# Designing an antibody Fv against a Xanthomonas transcriptional regulator

Our target is a transcriptional regulator from Xanthomonas, or possibly one domain of it: MSLGARLKAERKRLRLTQIEMAEACGISRWAQLYFEKDINVPGGAYLLAAYAAGVDVMYVLLGQPSKIEPAALRLLTAFDRAPASTRESVLSLLGVAQQDGSR

Our starting Fv, with VH and VL each numbered sequentially: VH: EVQLVESGGGLVQPGGSLRLSCAASGYTPTVNAMNWVRQAPGKGLEWVGDIFTRSGSTNYNQNFKDRFTISRDKSKNTAYLQMNSLRAEDTAVYYCARLLIIIRERREYYYWGQGTLVTVSS VL: DIQMTQSPSSLSASVGDRVTITCRASESVTTDGYSRLNWFQQKPGKAPKLLIYSGSTLQSGVPSRFSGSGSGTDFTLTISSLQPEDFATYYCHQYGDDSQAFGQGTKVEIK

Every structure we discuss, and every verdict on binding, is a computational prediction rather than a measurement.

## Round 1: VH 52 and 106

We begin with two VH swaps, F to E at position 52 and R to K at position 106. The pair is expected to hurt badly. In the parent sequence, VH F52 rests against target I19 and E23, while VH R106 lies along target R15 and hydrogen-bonds to the L14 backbone. The variant cannot be placed reliably. A carboxylate beside the target's E23 may be repelled, but we cannot separate the swaps.

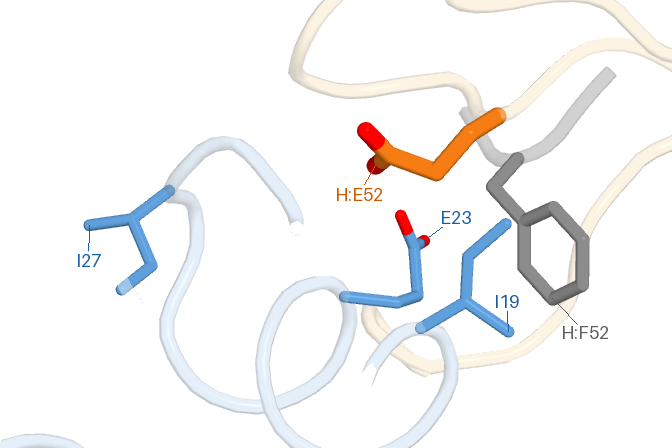
F to E at VH position 52, overlaid on the earlier pose near target I19, E23 and I27, with the old side chain gray, the new one orange and target residues blue. In every panel, a dashed line is a polar contact in that particular model; the description keeps to bonds found in a majority of the models.

## Round 2: VH 99 and VL 34

Next come L to Y at VH position 99 and Y to H at VL position 34. This is expected to be a stronger binder. In CDR-H3, the leucine had no lasting contact, whereas the tyrosine hydrogen-bonds to target E20. In CDR-L1, the histidine stays against target R15 and adds a hydrogen bond. Either polar contact could contribute, and both swaps enter the parent sequence.

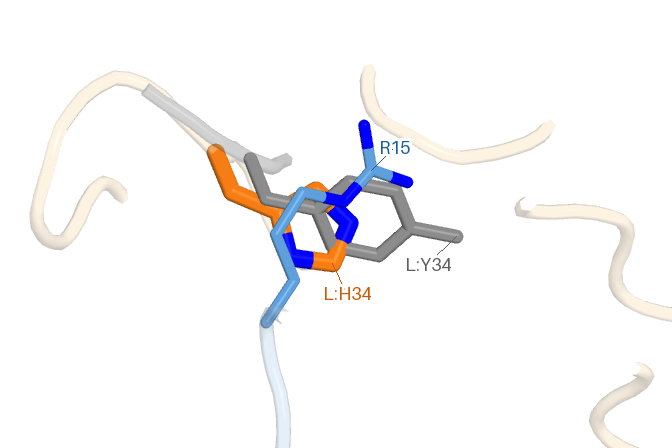
Y to H at VL position 34, beside target R15.

## Round 3: VH 52 and 57

Now take F to L at position 52 and S to D at position 57, both in VH CDR-H2. Together they are expected to hurt. The leucine still meets target I19 and E23, and the aspartate bonds to the backbone of target R29, which serine only grazed. However, VH Y99 loses its bond to target E20. We keep neither swap.

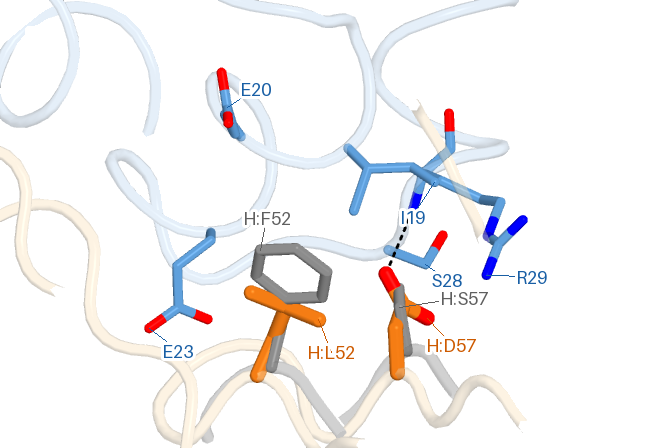
F to L at VH position 52 and S to D at VH position 57, with target I19, E23 and R29.

## Round 4: VL 36

With R to D at VL position 36, the Fv is expected to be a much weaker binder. The CDR-L1 arginine forms a salt bridge with target E20, bonds to the R15 backbone and touches T17. With aspartate, no dependable pose emerges. Reversing the charge probably turns attraction to E20 into repulsion.

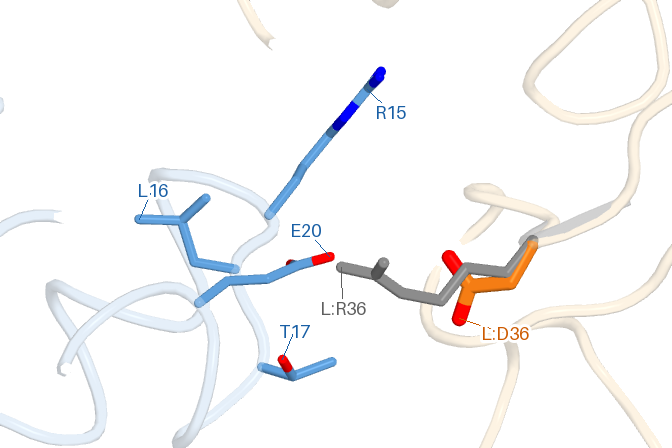
R to D at VL position 36, overlaid on the earlier pose near target R15, T17 and E20.

## Round 5: VH 52

What about F to L at VH position 52 alone? It is expected to hurt severely. Leucine touches the same target residues, I19 and E23, but VH Y99 lets go of target E20 and VH I101 leaves target L16. Perhaps a broad aromatic ring seats the Fv in a way the smaller, branched side chain cannot.

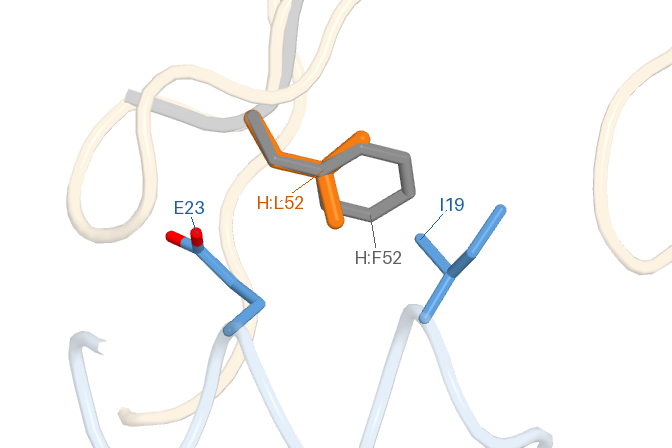
F to L at VH position 52 near target I19 and E23, with the old binder overlaid on the new pose.

## Round 6: VH 52 and 54

Here VH takes F to W at position 52 and R to K at position 54. Expected binding is about the same. Tryptophan covers target I19 and E23 and also reaches E20. Lysine keeps the arginine's hydrogen bonds to target E23 and A24 and adds contact with G26. Preserving a ring and a long cation seems acceptable, but the parent sequence stays.

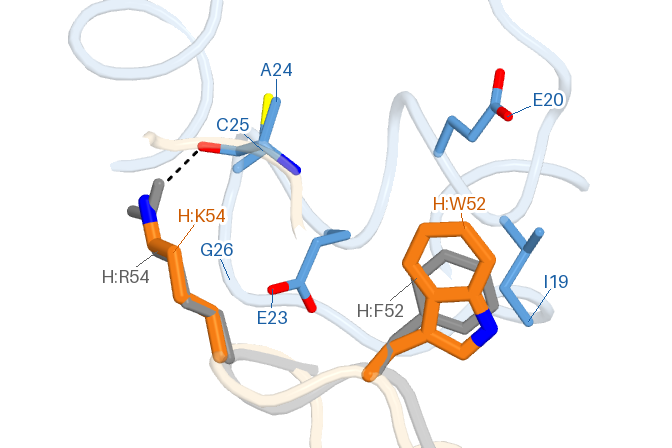
F to W at VH position 52 and R to K at VH position 54, with target I19, E20, E23, A24 and G26.

## Round 7: VH 104 and VL 34

We try R to H at VH position 104 with H to R at VL position 34. The pair is expected to make little difference. Neither side chain at VH 104 holds a steady contact. VL R34 gains a salt bridge to target E20 and bonds to the R15 backbone, but VL R36 loses its own bond to that backbone. This looks like an exchange of roles, and we retain the parent sequence.

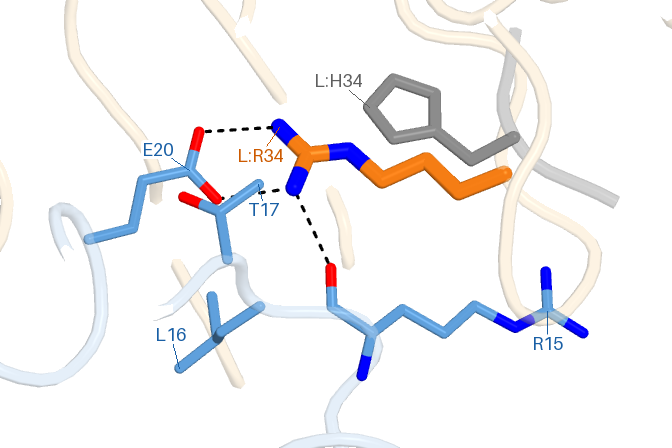
H to R at VL position 34, with target R15 and E20.

## Round 8: VH 103

The swap of I to S at VH position 103 is expected to give a weaker binder. This CDR-H3 isoleucine nestles against target L14, L16 and A53, a hydrophobic patch. Serine keeps L16 and bonds to the A53 backbone, but gives up L14. That hydrogen bond apparently cannot repay the lost nonpolar contact.

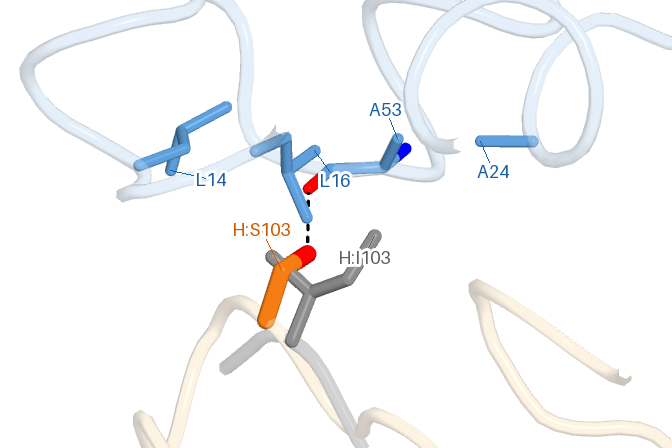
I to S at VH position 103, with target L14, L16 and A53.

## Round 9: VH 57

On its own, S to D at VH position 57 is expected to help. Serine only brushes target I19 and R29. Aspartate settles against I19, S28 and R29 and hydrogen-bonds to the R29 backbone, plausibly securing this edge of the interface. It joins the parent sequence. Notice that in round 3 the accompanying leucine seems to have masked this benefit.

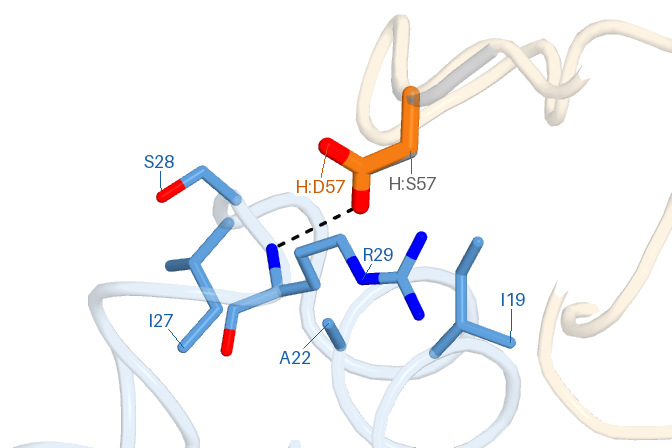
S to D at VH position 57, with target I19, S28 and R29.

## Round 10: VH 32 and 108

Now VH receives N to S at position 32 and E to R at position 108. The result is expected to be a stronger binder. In CDR-H1, serine preserves a main-chain bond to target E23. In CDR-H3, the glutamate's salt bridge to target R15 gives way to an arginine that pairs with E20 and bonds to the R15 backbone. That new pairing is a plausible cause, though it is not isolated. We carry both swaps forward.

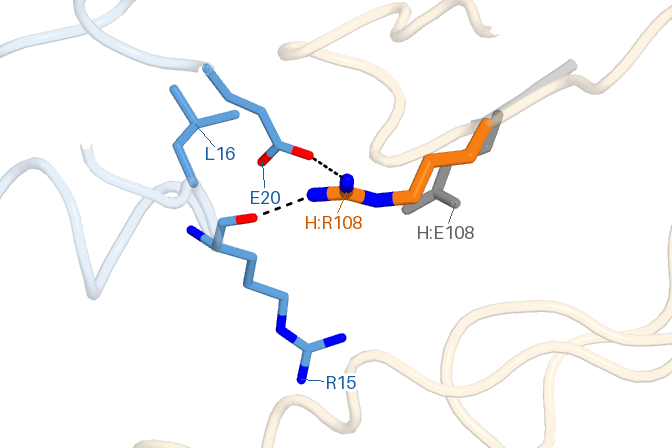
E to R at VH position 108, with target R15, L16 and E20.

## Round 11: VH 57 and 108

Consider D to S at position 57 and R to L at position 108, both in VH. These are expected to hurt greatly. Serine retains only target I19, dropping S28 and R29. Leucine, with no charge or side-chain donor, loses the bonds to target E20 and R15. Two polar anchors vanish together, and both losses may matter.

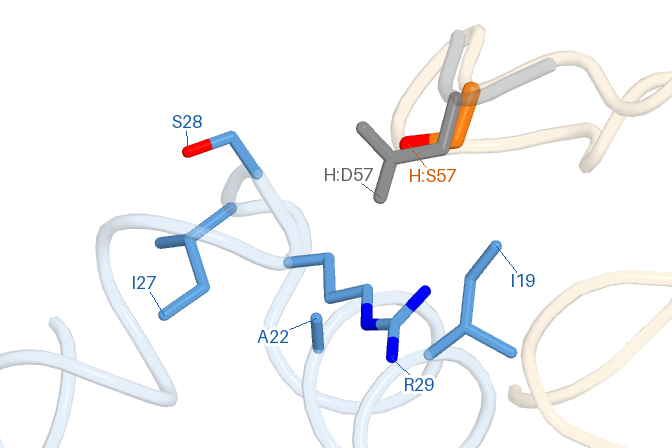
D to S at VH position 57, with target I19, S28 and R29.

## Round 12: VH 30

Changing T to W at VH position 30 is expected to make a far weaker binder. The CDR-H1 threonine skims target E23 and A24. Tryptophan instead lies on target L48, A49 and A52, while VH S32 loses its bond to target E23 and VH Y99 loosens against target E20. The bulky ring may find new surface by pulling the Fv out of position.

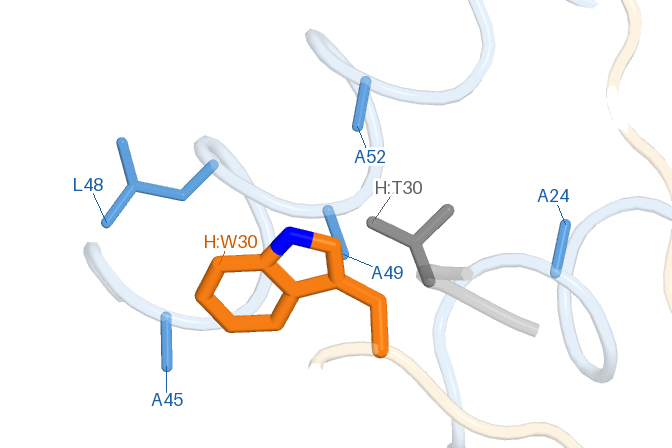
T to W at VH position 30 near target A24, L48, A49 and A52, with the old binder overlaid on the new pose.

## Round 13: VH 99 and 106

Our next VH pair is Y to H at position 99 and R to F at position 106. It is expected neither to help nor to hurt. Histidine gives up the tyrosine's bond to target E20. Phenylalanine loses a bond to the target R13 backbone, but rests on L14 and R15 and removes a positive charge beside R15. Gains and losses may cancel, and the parent sequence stands.

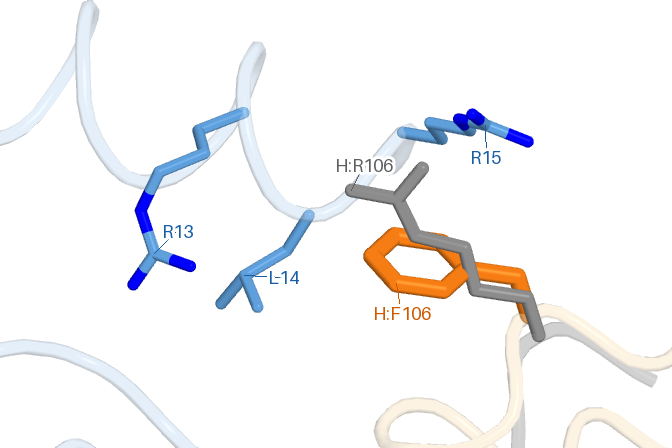
R to F at VH position 106, with target R13, L14 and R15.

## Round 14: VH 54 and 108

With R to S at VH position 54 and R to H at VH position 108, we expect a weaker binder. Serine keeps the main-chain bond to target E23, but loses the bond to A24 and the packing against E23 and G26. Histidine holds neither target E20 nor R15. Both replacements probably lack arginine's reach, though we cannot divide the cost.

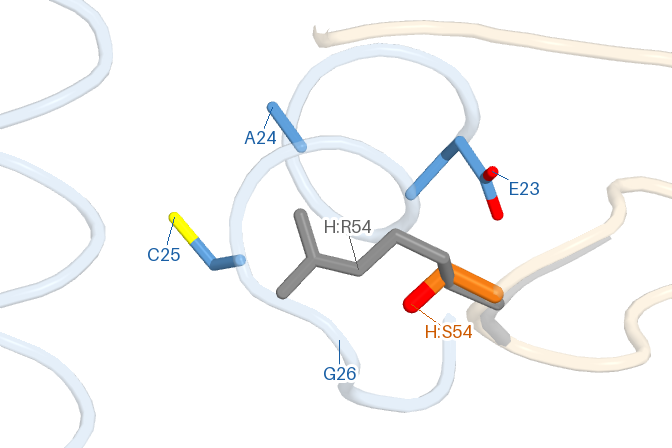
R to S at VH position 54, with target E23, A24 and G26.

## Round 15: VL 34 and 97

In VL, H to Y at position 34 and D to T at position 97 are together expected to hurt. Both rings at VL 34 lie against target R15. The clearer change is in CDR-L3, where aspartate hydrogen-bonds to target T17, Q18, I19 and R29, and threonine keeps no stable contact. Losing that network is the likelier explanation.

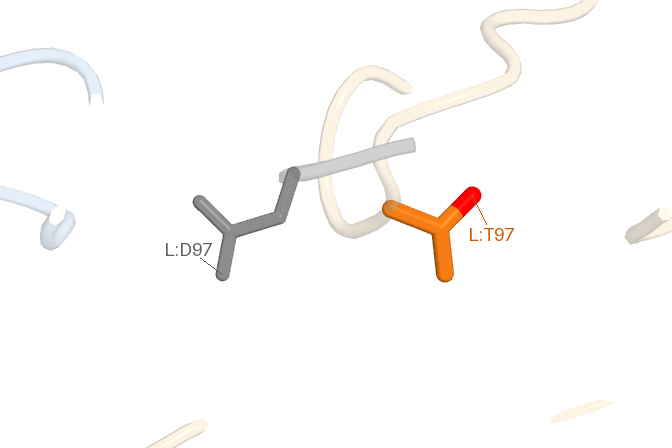
D to T at VL position 97, with the old binder overlaid on the new pose and no target residue near enough to draw.

## Round 16: VL 33 and 97

Here G to T at VL position 33 accompanies D to T at VL position 97. This too is expected to be a weaker binder. Either residue at VL 33 only grazes target R15. VL T97 touches target T17 but makes none of the aspartate's hydrogen bonds. Two setbacks sharing this swap suggest that the carboxylate matters, although neither tests it alone.

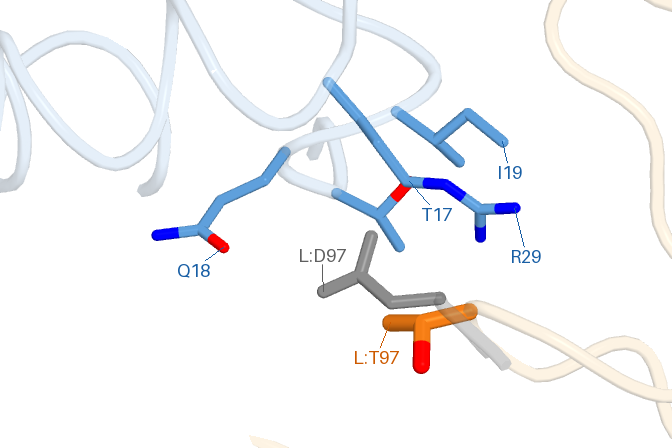
D to T at VL position 97, with target T17, Q18, I19 and R29.

## Round 17: VH 108 and VL 95

We pair R to H at VH position 108 with Y to F at VL position 95. The combination is expected to hurt. Either ring at VL 95 makes only glancing contact with target E20. VH H108 again loses the E20 salt bridge and the R15 backbone bond, so the missing arginine is our main suspect.

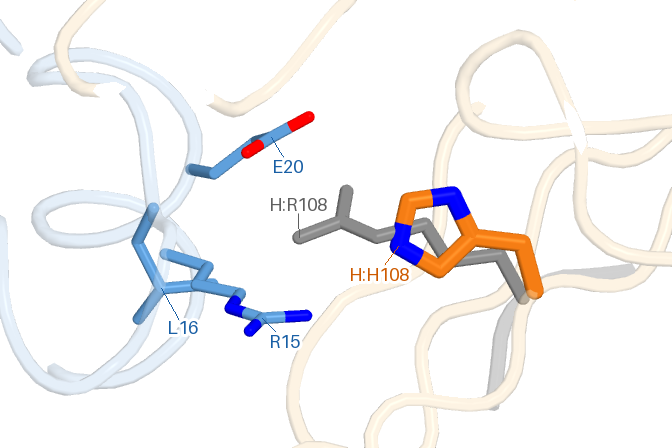
R to H at VH position 108, with target R15, L16 and E20.

## What this target wants

The best design comes from round 10 and is expected to be a much stronger binder than our starting Fv, with a confidently modelled interface. It carries VH S32, D57, Y99 and R108, plus VL H34.

Its sequence is: VH: EVQLVESGGGLVQPGGSLRLSCAASGYTPTVSAMNWVRQAPGKGLEWVGDIFTRSGDTNYNQNFKDRFTISRDKSKNTAYLQMNSLRAEDTAVYYCARYLIIIRERRRYYYWGQGTLVTVSS VL: DIQMTQSPSSLSASVGDRVTITCRASESVTTDGHSRLNWFQQKPGKAPKLLIYSGSTLQSGVPSRFSGSGSGTDFTLTISSLQPEDFATYYCHQYGDDSQAFGQGTKVEIK

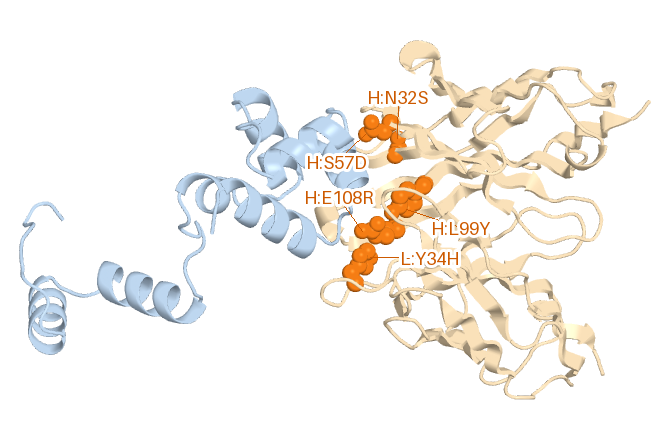
The whole final complex, with the target pale blue, the binder pale orange and side chains that differ from the start as orange spheres.

Around the target's helical I19 and E23, the predictions favor an aromatic ring at VH 52 and a long cation at VH 54, with hydrogen bonds to E23 from VH 53 to 55. For target E20 they favor positive partners, notably arginine at VH 108 and, judging from an earlier parent sequence, at VL 36. The target's L14, L16 and A53 suit a hydrophobic side chain such as isoleucine at VH 103. Near target T17 to I19 and R29, aspartates at VH 57 and VL 97 are preferred, largely bonding to backbone.

The same predictions argue against leucine at VH 52, a negative charge at VL 36, serine at VH 103 and tryptophan's bulk at VH 30. Above all, they favor preserving these anchors, because a new contact can cost more elsewhere than it brings.